Researcher: The target is HKM22_01485, a YcgL domain-containing protein from Gammaproteobacteria, and the binder is an antibody Fv.

The target sequence is: MHCAIYRGSLKPESFLYIEFLDDFTRVPEALIKMFGELELLMELDLGSRSKLANADIDEVKRLLVEQGYYLQMPPDVNVPRI

The starting binder is: VH: QVQLQESGPGLVKPSETLSLTCTVSGFSISDGLWHWVRQAPGKGLEWLGVIRFSGRTNYNTPFTSRLTISVDTSKNQFSLKLSSVTAADTAVYYCARSFNRRFDHWGQGTLVTVSS VL: EIVLTQSPDFQSVTPKEKVTITCRASQSVDSRLHWYQQKPDQSPKLLIKHASTLESGIPSRFSGSGSGTDFTLTINSLEAEDAATYYCQQGRSYPFTFGQGTKLEIK

Structure prediction before any mutation:
């Protein structure tokens, strides 16, 4: 499973994963507006990975199939980093 | 104010390489996907390919052996090279930006004629 | 490759009349179909995005409908400035493809 990861100019600490590069059709319009200008950060093959640094890869895969996007919020500053 | 502008030679000899550059202003090249589309005189639009800031590309199938699209992020430019041209490659060449799988900005277009 | 077939290829139209242009896809594109206007010696201009959403700054006499394989562009009261060639484009899969175009002329 491939995905594309974006950062928005208005939410620099959050990331938007989408199932298909440059296809925001399954992303709520309000969420797109909240992010502002979307910058492509990377394209990733989730099928070749067992883990992600700051997200549950199984949850990411599930939400990409079910709703077409995954919203990664910044980690809580009071929670130890892995 | 977003602008895309094609530049390059308007006349290319058969069997040589057609080379064009698109200069982008008002956007960073990292803020979109960048395409080449052409239109032969009196004909329809034909999609050639796409590039993103990473340098990764997708090409239309008939062009995979002859087409190279490249990006220079420091100059905010992307380029087209089409090798072994014939008269069938005579067209207006457009650069364009896509967002959400549609073209929201187009260059002015530049006519390239393939002739001896 | 997804083939888009427009109908008609050409139409000569009286001002103020309603114009309908169709686009048929060889396989489903869901709603990832977009319409462009190209006036003589100009670049294409986005009119309708996502089958039915009007692009900002486009007159309300333009509308779009459809999903899957059958799509329609409508001009409800033709203006002289609408003389142009119209293209549909699918964004469902690479390679992106366009319809062959529909040329509108004013009688």
């Amino acid at each position: 499973m491939h995905c594309a990861i974006y950062r928005g100019s208005l939410k620099p600490e959050s990331f938007l994963y989408i199932e298909f590069l440059d296809d925001f059709t399954r992303v709520p319009e309000a969420l797109i507006k909240m992010f502002g200008e979307l910058e492509l950060l990377m394209e990733l093959d989730l099928g070749s990975r067992s883990k992600l640094a700051n997200a549950d890869i199984d949850e990411v895969k599930r939400l990409l199939v079910e709703q077409g996007y995954y919203l990664q919020m910044p980690p809580d500053v009071n929670v130890p980093r892995i | 104010q977003v602008q895309l502008q094609e530049s390059g030679p308007g006349l290319v000899k058969p069997s040589e390489t057609l080379s064009l550059t698109c200069t982008v202003s008002g956007f960073s090249i990292s803020d979109g996907l960048w395409h080449w589309v052409r239109q032969a005189p009196g004909k329809g639009l034909e999609w050639l390919g796409v590039i993103r800031f990473s340098g990764r590309t997708n090409y239309n199938t008939p062009f995979t052996s002859r087409l190279t699209i490249s990006v220079d992020t420091s100059k905010n430019q992307f380029s087209l090279k089409l090798s072994s041209v014939t008269a069938a490659d005579t067209a207006v060449y457009y650069c364009a930006r896509s967002f959400n799988r549609r073209f929201d900005h187009w260059g002015q277009g530049t006519l390239v004629t393939v002739s001896s | 490759e997804i083939v888009l077939t427009q109908s008609p290829d050409f139409q000569s139209v009286t001002p103020k009349e309603k114009v309908t242009i169709t686009c048929r896809a060889s396989q489903s594109v869901d709603s990832r179909l977009h319409w462009y206007q190209q006036k003589p010696d100009q670049s294409p201009k986005l009119l309708i995005k996502h089958a039915s959403t009007l692009e900002s700054g486009i007159p309300s006499r333009f509308s779009g409908s459809g999903s899957g394989t059958d799509f329609t562009l409508t001009i409800n009261s033709l203006e002289a400035e609408d003389a142009a060639t119209y293209y549909c484009q699918q964004g469902r899969s690479y390679p992106f493809t366009f319809g062959q175009g529909t040329k509108l002329e004013i009688k």

Where is the site?

Modeller: It spans the target's loop from Phe20 to Thr25 and a mostly strand segment from Glu37 to Glu43, mixing acidic and hydrophobic side chains. Binder residues carry H: or L: for heavy or light chain, target residues have no prefix, and numbering is sequential along each chain. All structures and binding effects here are computed predictions, not experimental findings.

Researcher: After H:R52W and H:F53L, how well does the antibody bind?

Modeller: Probably far less well. In the parent sequence, meaning the best design so far, H:Arg52 forms a salt bridge with Glu43 and lies against Leu21 and Leu40, while H:Phe53 also meets Leu40. Tryptophan cannot supply that charge, which may matter, but the variant has no reliable pose to inspect.

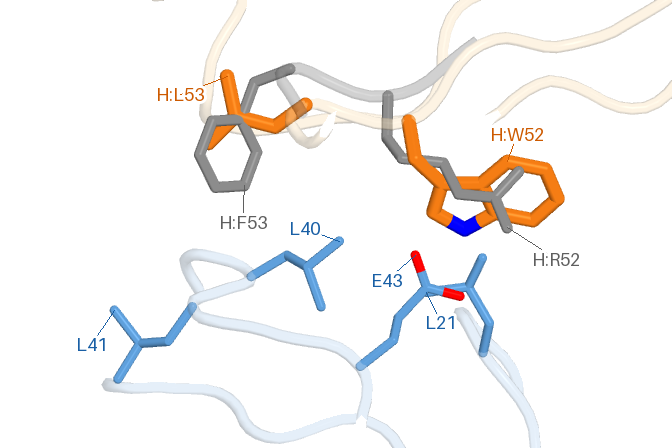
H:R52W and H:F53L are overlaid on the parent pose near Leu21, Leu40, Leu41 and Glu43, with old side chains gray, new ones orange and target residues blue. Here and below, any dashes link polar atoms that lie close in one sampled model; the text goes by what most predictions agree on, which may be fewer bonds.

Researcher: Could H:R52Y with H:S98R weaken the interaction?

Modeller: Yes, it likely weakens it greatly, leaving no dependable pose. Tyrosine cannot form the Glu43 salt bridge. Arginine might seem suited to Asp22, but it may be too long for the spot where H:Ser98 hydrogen-bonds to that residue.

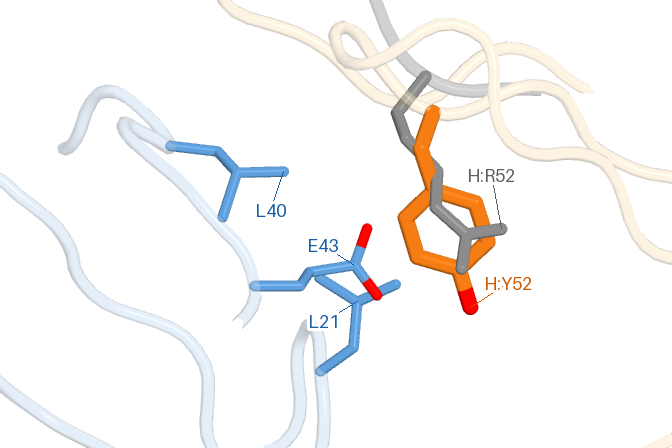
H:R52Y is overlaid on the parent pose beside Leu21, Leu40 and Glu43.

Researcher: Does H:R52Y with H:N100G impair binding?

Modeller: Yes, predicted binding is badly impaired, and the new contacts are uncertain. H:Asn100 rests on Phe24 and hydrogen-bonds to Asp22 through its backbone. Glycine removes the side chain and may loosen this loop, on top of the lost arginine.

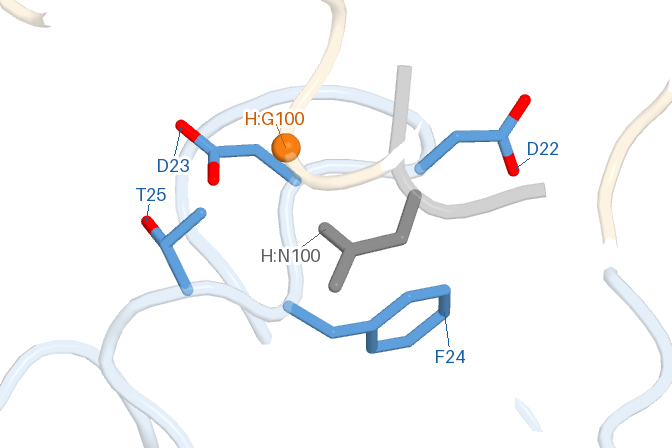
H:N100G is shown with Asp22, Asp23, Phe24 and Thr25.

Researcher: Would one anticipate weaker binding from H:D31F, H:G32R and H:N100H together?

Modeller: No, one would anticipate much better binding, and this becomes the parent sequence. H:Asp31 sits near the like-charged Glu37, whereas H:Phe31 lies against Glu39 and makes a backbone hydrogen bond with Leu40. Where glycine has no steady contact, H:Arg32 forms a salt bridge with Glu37 and bonds to the Leu38 backbone. H:His100 keeps the hydrogen bonds to Asp22 and Phe24 and extends its packing to Asp23 and Thr25. Better charge matching and broader packing plausibly both help, though no single swap can take the credit.

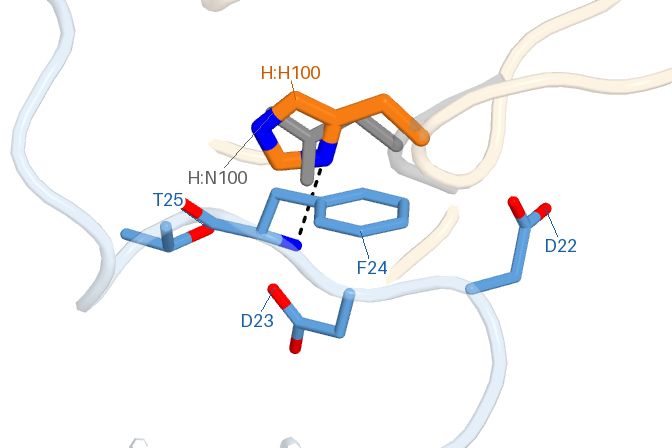
H:N100H is shown with Asp22, Asp23, Phe24 and Thr25.

Researcher: Is adding H:F31Y, H:R52N and H:S98Y neutral for binding?

Modeller: No, it is predicted to be very detrimental, with no trustworthy pose. Asparagine is uncharged and probably too short to reach Glu43, and tyrosine at H:98 may crowd Asp22. The extra hydroxyl at H:31, near Glu39, cannot be judged separately.

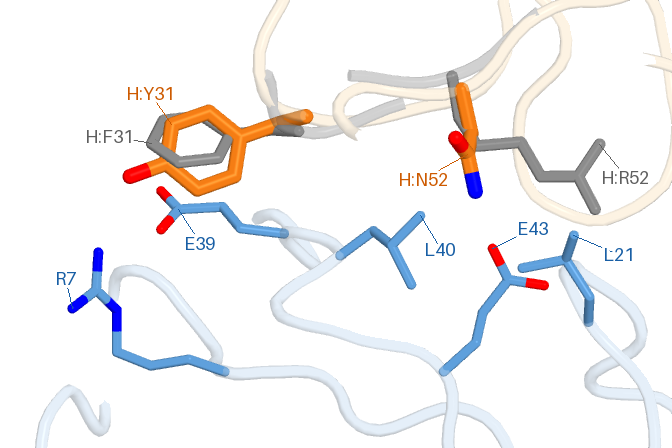
H:R52N and H:F31Y are overlaid on the parent pose near Arg7, Leu21, Glu39, Leu40 and Glu43.

Researcher: Do H:R32Y, H:L33M and L:R32Q favor binding or disfavor it?

Modeller: They are expected to disfavor it strongly. The swaps remove the positive partners of Glu37 and Asp23 and alter the leucine that touches Leu21 and Asp22. Lost charge pairing is a plausible cause, though no clear pose emerges.

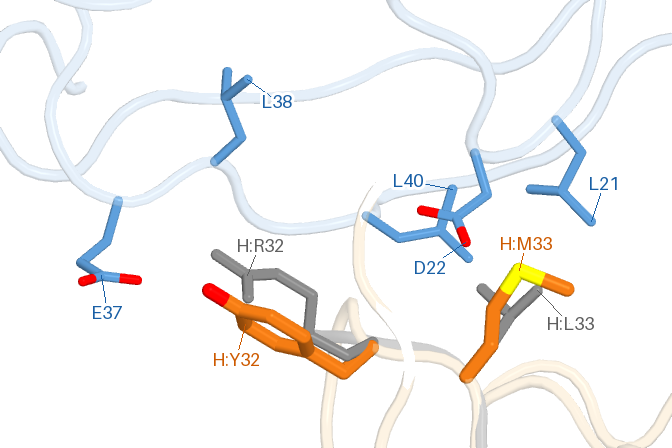
H:L33M and H:R32Y are overlaid on the parent pose near Leu21, Asp22, Glu37 and Leu38.

Researcher: After H:F31M, H:R101S and L:R32Y, how well does it bind?

Modeller: Probably much less well, and its placement is unresolved. H:Arg101 bonds to the Leu21 backbone and stretches along Asp22 and Asp23, a reach serine lacks. The light chain's salt bridge to Asp23 and the ring against Glu39 also go.

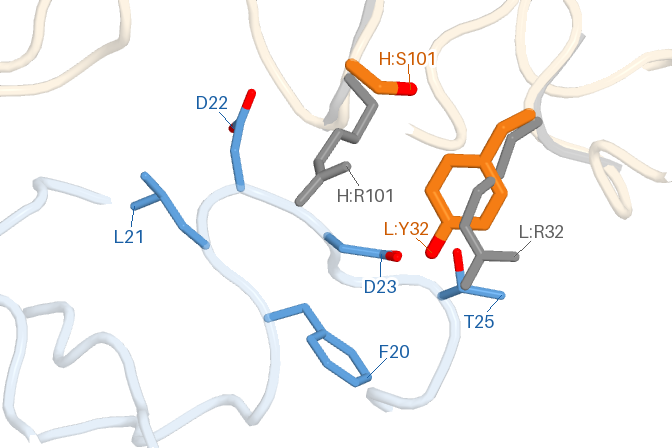
L:R32Y and H:R101S are overlaid on the parent pose near Leu21, Asp22, Asp23 and Thr25.

Researcher: Could H:R56T, H:F99T and L:R32N weaken the interaction?

Modeller: Yes, likely by a wide margin. The parent's arginines pair with Glu43 and Asp23, and H:Phe99 nestles against Phe24 and Leu38. Small polar residues offer neither the charge nor the hydrophobic surface. No reliable pose results, and this trial cannot separate the losses.

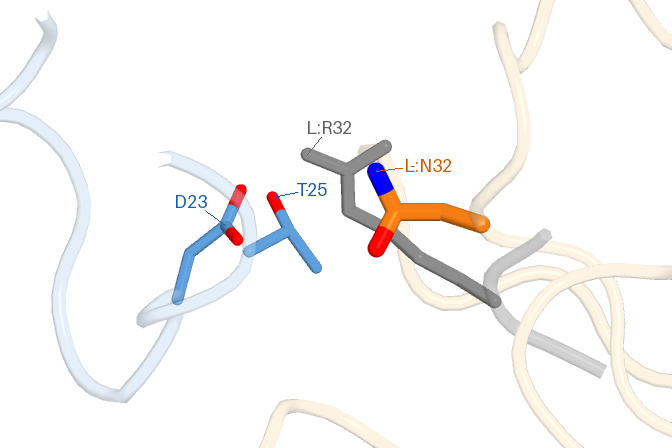
L:R32N is shown with Asp23 and Thr25.

Researcher: Does H:R52Y with H:F99S impair binding?

Modeller: Yes, severely in the prediction, which settles on no pose. The H:Arg52 salt bridge to Glu43 is again removed, and serine is presumably too small and polar to cover Phe24 and Leu38.

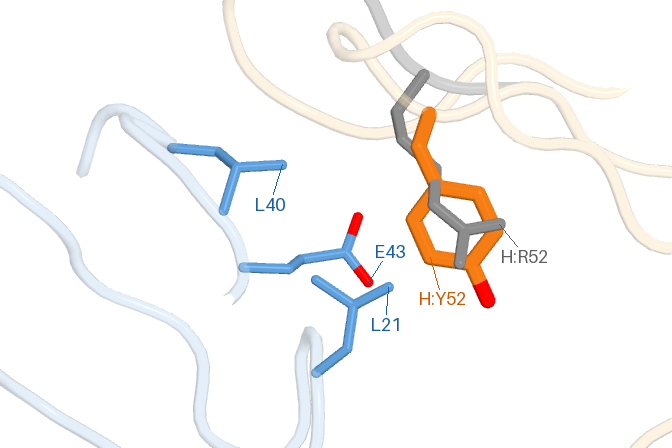
H:R52Y is overlaid on the parent pose beside Leu21, Leu40 and Glu43.

Researcher: Would one anticipate weaker binding with H:L33F and H:F53H?

Modeller: Yes, much weaker binding is anticipated. H:Phe33 keeps Leu21 and Asp22 and adds Leu40, but H:His53 only grazes Leu40, where phenylalanine covers both Leu40 and Leu41. Despite some new packing elsewhere, hydrogen bonds to the target backbone disappear between H:Phe31 and Leu40, H:Arg32 and Leu38, and H:His100 and Asp22. The swaps may nudge the loops out of alignment.

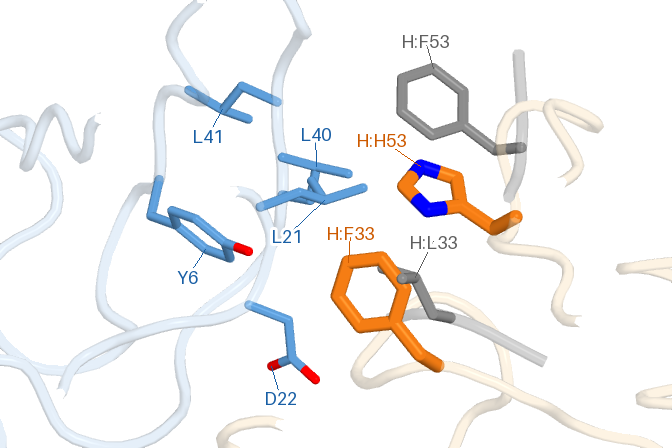
H:L33F and H:F53H are shown with Tyr6, Leu21, Asp22, Leu40 and Leu41.

Researcher: Is H:R32Y with H:F99P a neutral change?

Modeller: No, it is computed to be highly detrimental, without a credible pose. Tyrosine gives up the charge facing Glu37, while proline removes the aromatic ring against Phe24 and Leu38 and may distort the loop.

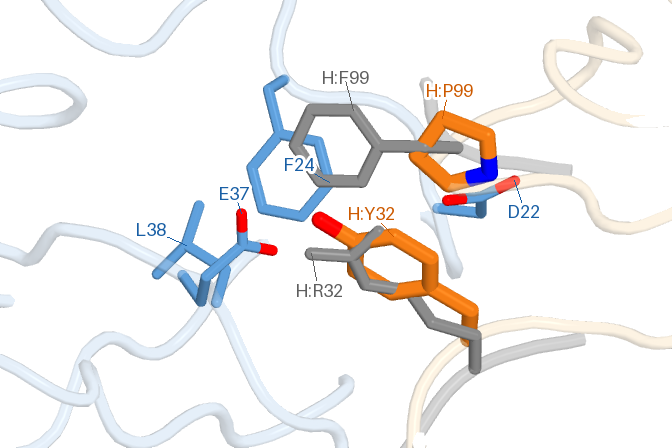
H:R32Y and H:F99P are overlaid on the parent pose near Asp22, Phe24, Glu37 and Leu38.

Researcher: Do H:F31R, H:S98H and H:H100K favor binding or disfavor it?

Modeller: They strongly disfavor predicted binding, and the antibody sits differently. H:Arg31 bonds to the Gly36 backbone instead of Leu40, H:His98 bonds to Asp23 instead of Asp22, and H:Lys100 lies on Thr25 and Arg26, giving up Asp22 through Phe24. Extra positive charge alone seems insufficient, even at this acidic site.

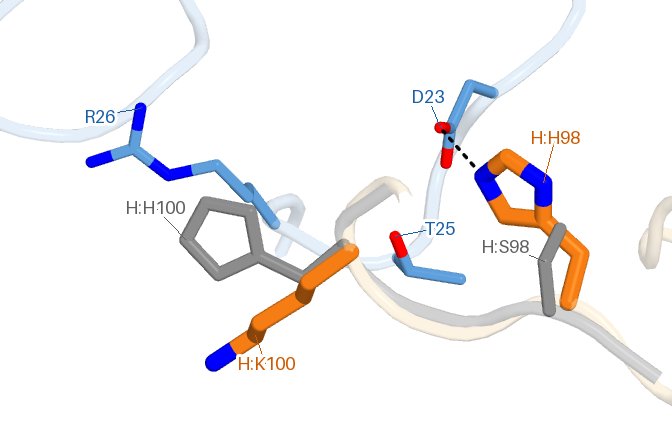
H:H100K and H:S98H are shown near Asp23, Thr25 and Arg26, with the parent overlaid on the variant's pose.

Researcher: After H:R56S and H:R102S, how well does it bind?

Modeller: Probably better than before, so both swaps join the parent sequence. The contacts do not explain why. H:Ser56 gives up a salt bridge to Glu43, H:102 has no steady contact either way, and H:His100 loses its bond to the Asp22 backbone. H:Arg52 still pairs with Glu43, which may make H:Arg56 dispensable.

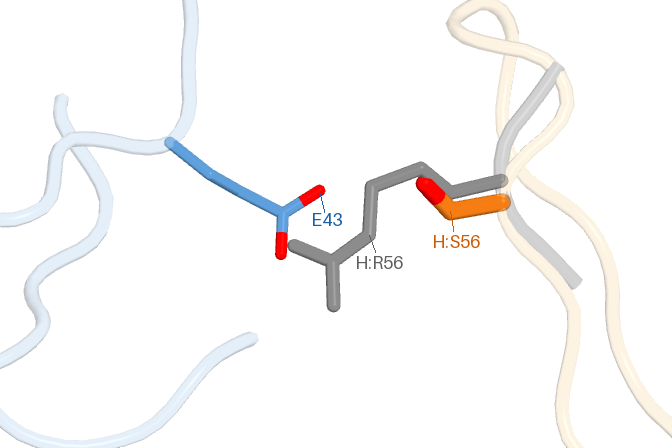
H:R56S is shown with Glu43.

Researcher: Could H:R32M, H:F53L and H:S98K weaken the interaction?

Modeller: Yes, it likely becomes far weaker, and the pose changes. H:Lys98 gains a salt bridge with Asp22, but H:Met32 merely brushes Leu21 instead of holding Glu37 and Leu38, and H:Leu53 loses touch with Leu40 and Leu41. The new charge pair apparently cannot make up for releasing the strand.

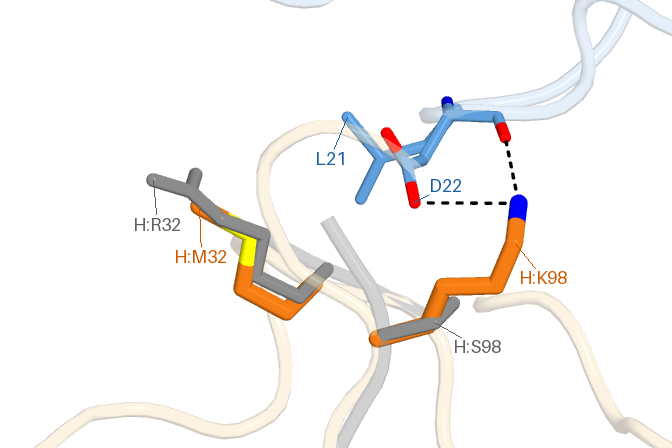
H:R32M and H:S98K are shown near Leu21 and Asp22, with the parent overlaid on the variant's pose.

Researcher: Does H:S98K with H:F99W impair binding?

Modeller: Yes, modelled binding is heavily impaired, with no convincing pose. Both swaps add bulk, perhaps more than fits where serine meets Asp22 and phenylalanine meets Phe24 and Leu38.

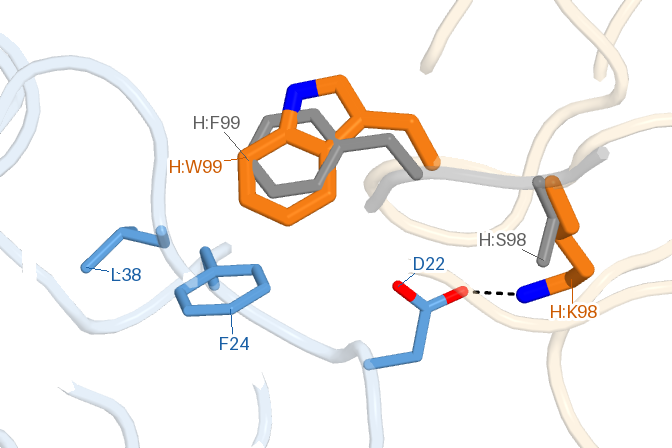
H:F99W and H:S98K are shown with Asp22, Phe24 and Leu38.

Researcher: Which design comes out best overall?

Modeller: The one carrying H:D31F, H:G32R, H:R56S, H:N100H and H:R102S. It is predicted to bind far better than the start, with moderate confidence in its interface.

Its sequence is: VH: QVQLQESGPGLVKPSETLSLTCTVSGFSISFRLWHWVRQAPGKGLEWLGVIRFSGSTNYNTPFTSRLTISVDTSKNQFSLKLSSVTAADTAVYYCARSFHRSFDHWGQGTLVTVSS VL: EIVLTQSPDFQSVTPKEKVTITCRASQSVDSRLHWYQQKPDQSPKLLIKHASTLESGIPSRFSGSGSGTDFTLTINSLEAEDAATYYCQQGRSYPFTFGQGTKLEIK

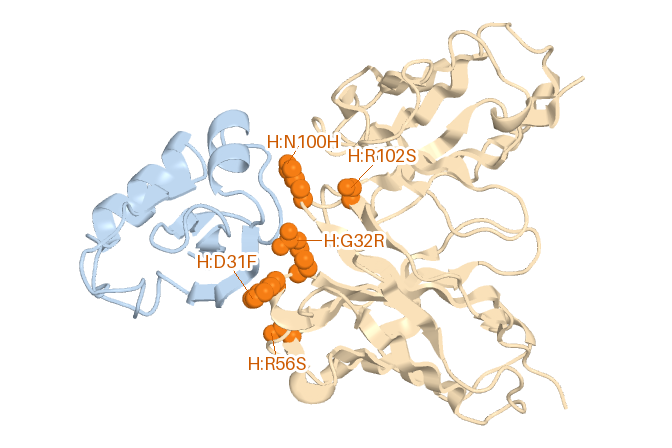
The final complex shows the target in pale blue and the binder in pale orange, with side chains that differ from the start as orange spheres.

Researcher: What does this target want from a binder?

Modeller: Because the swaps come in groups, each position's role is an inference. The predictions favor well-placed arginines: H:Arg32 at Glu37, H:Arg52 at Glu43, L:Arg32 at Asp23, and H:Arg101 along Leu21 to Asp23. They also favor hydrophobic cover, with H:Leu33 on Leu21, H:Phe53 on Leu40 and Leu41, and H:Phe99 on Phe24 and Leu38. H:Phe31 and H:His100 combine packing with hydrogen bonds to the target backbone, and H:98 seems best kept small and polar beside Asp22.

They argue against an acidic residue near Glu37, extra bulk at H:98, and replacing those arginines or phenylalanines. Placement appears to matter more than total charge, since predicted binding improves when H:Arg56 and H:Arg102 both become serine.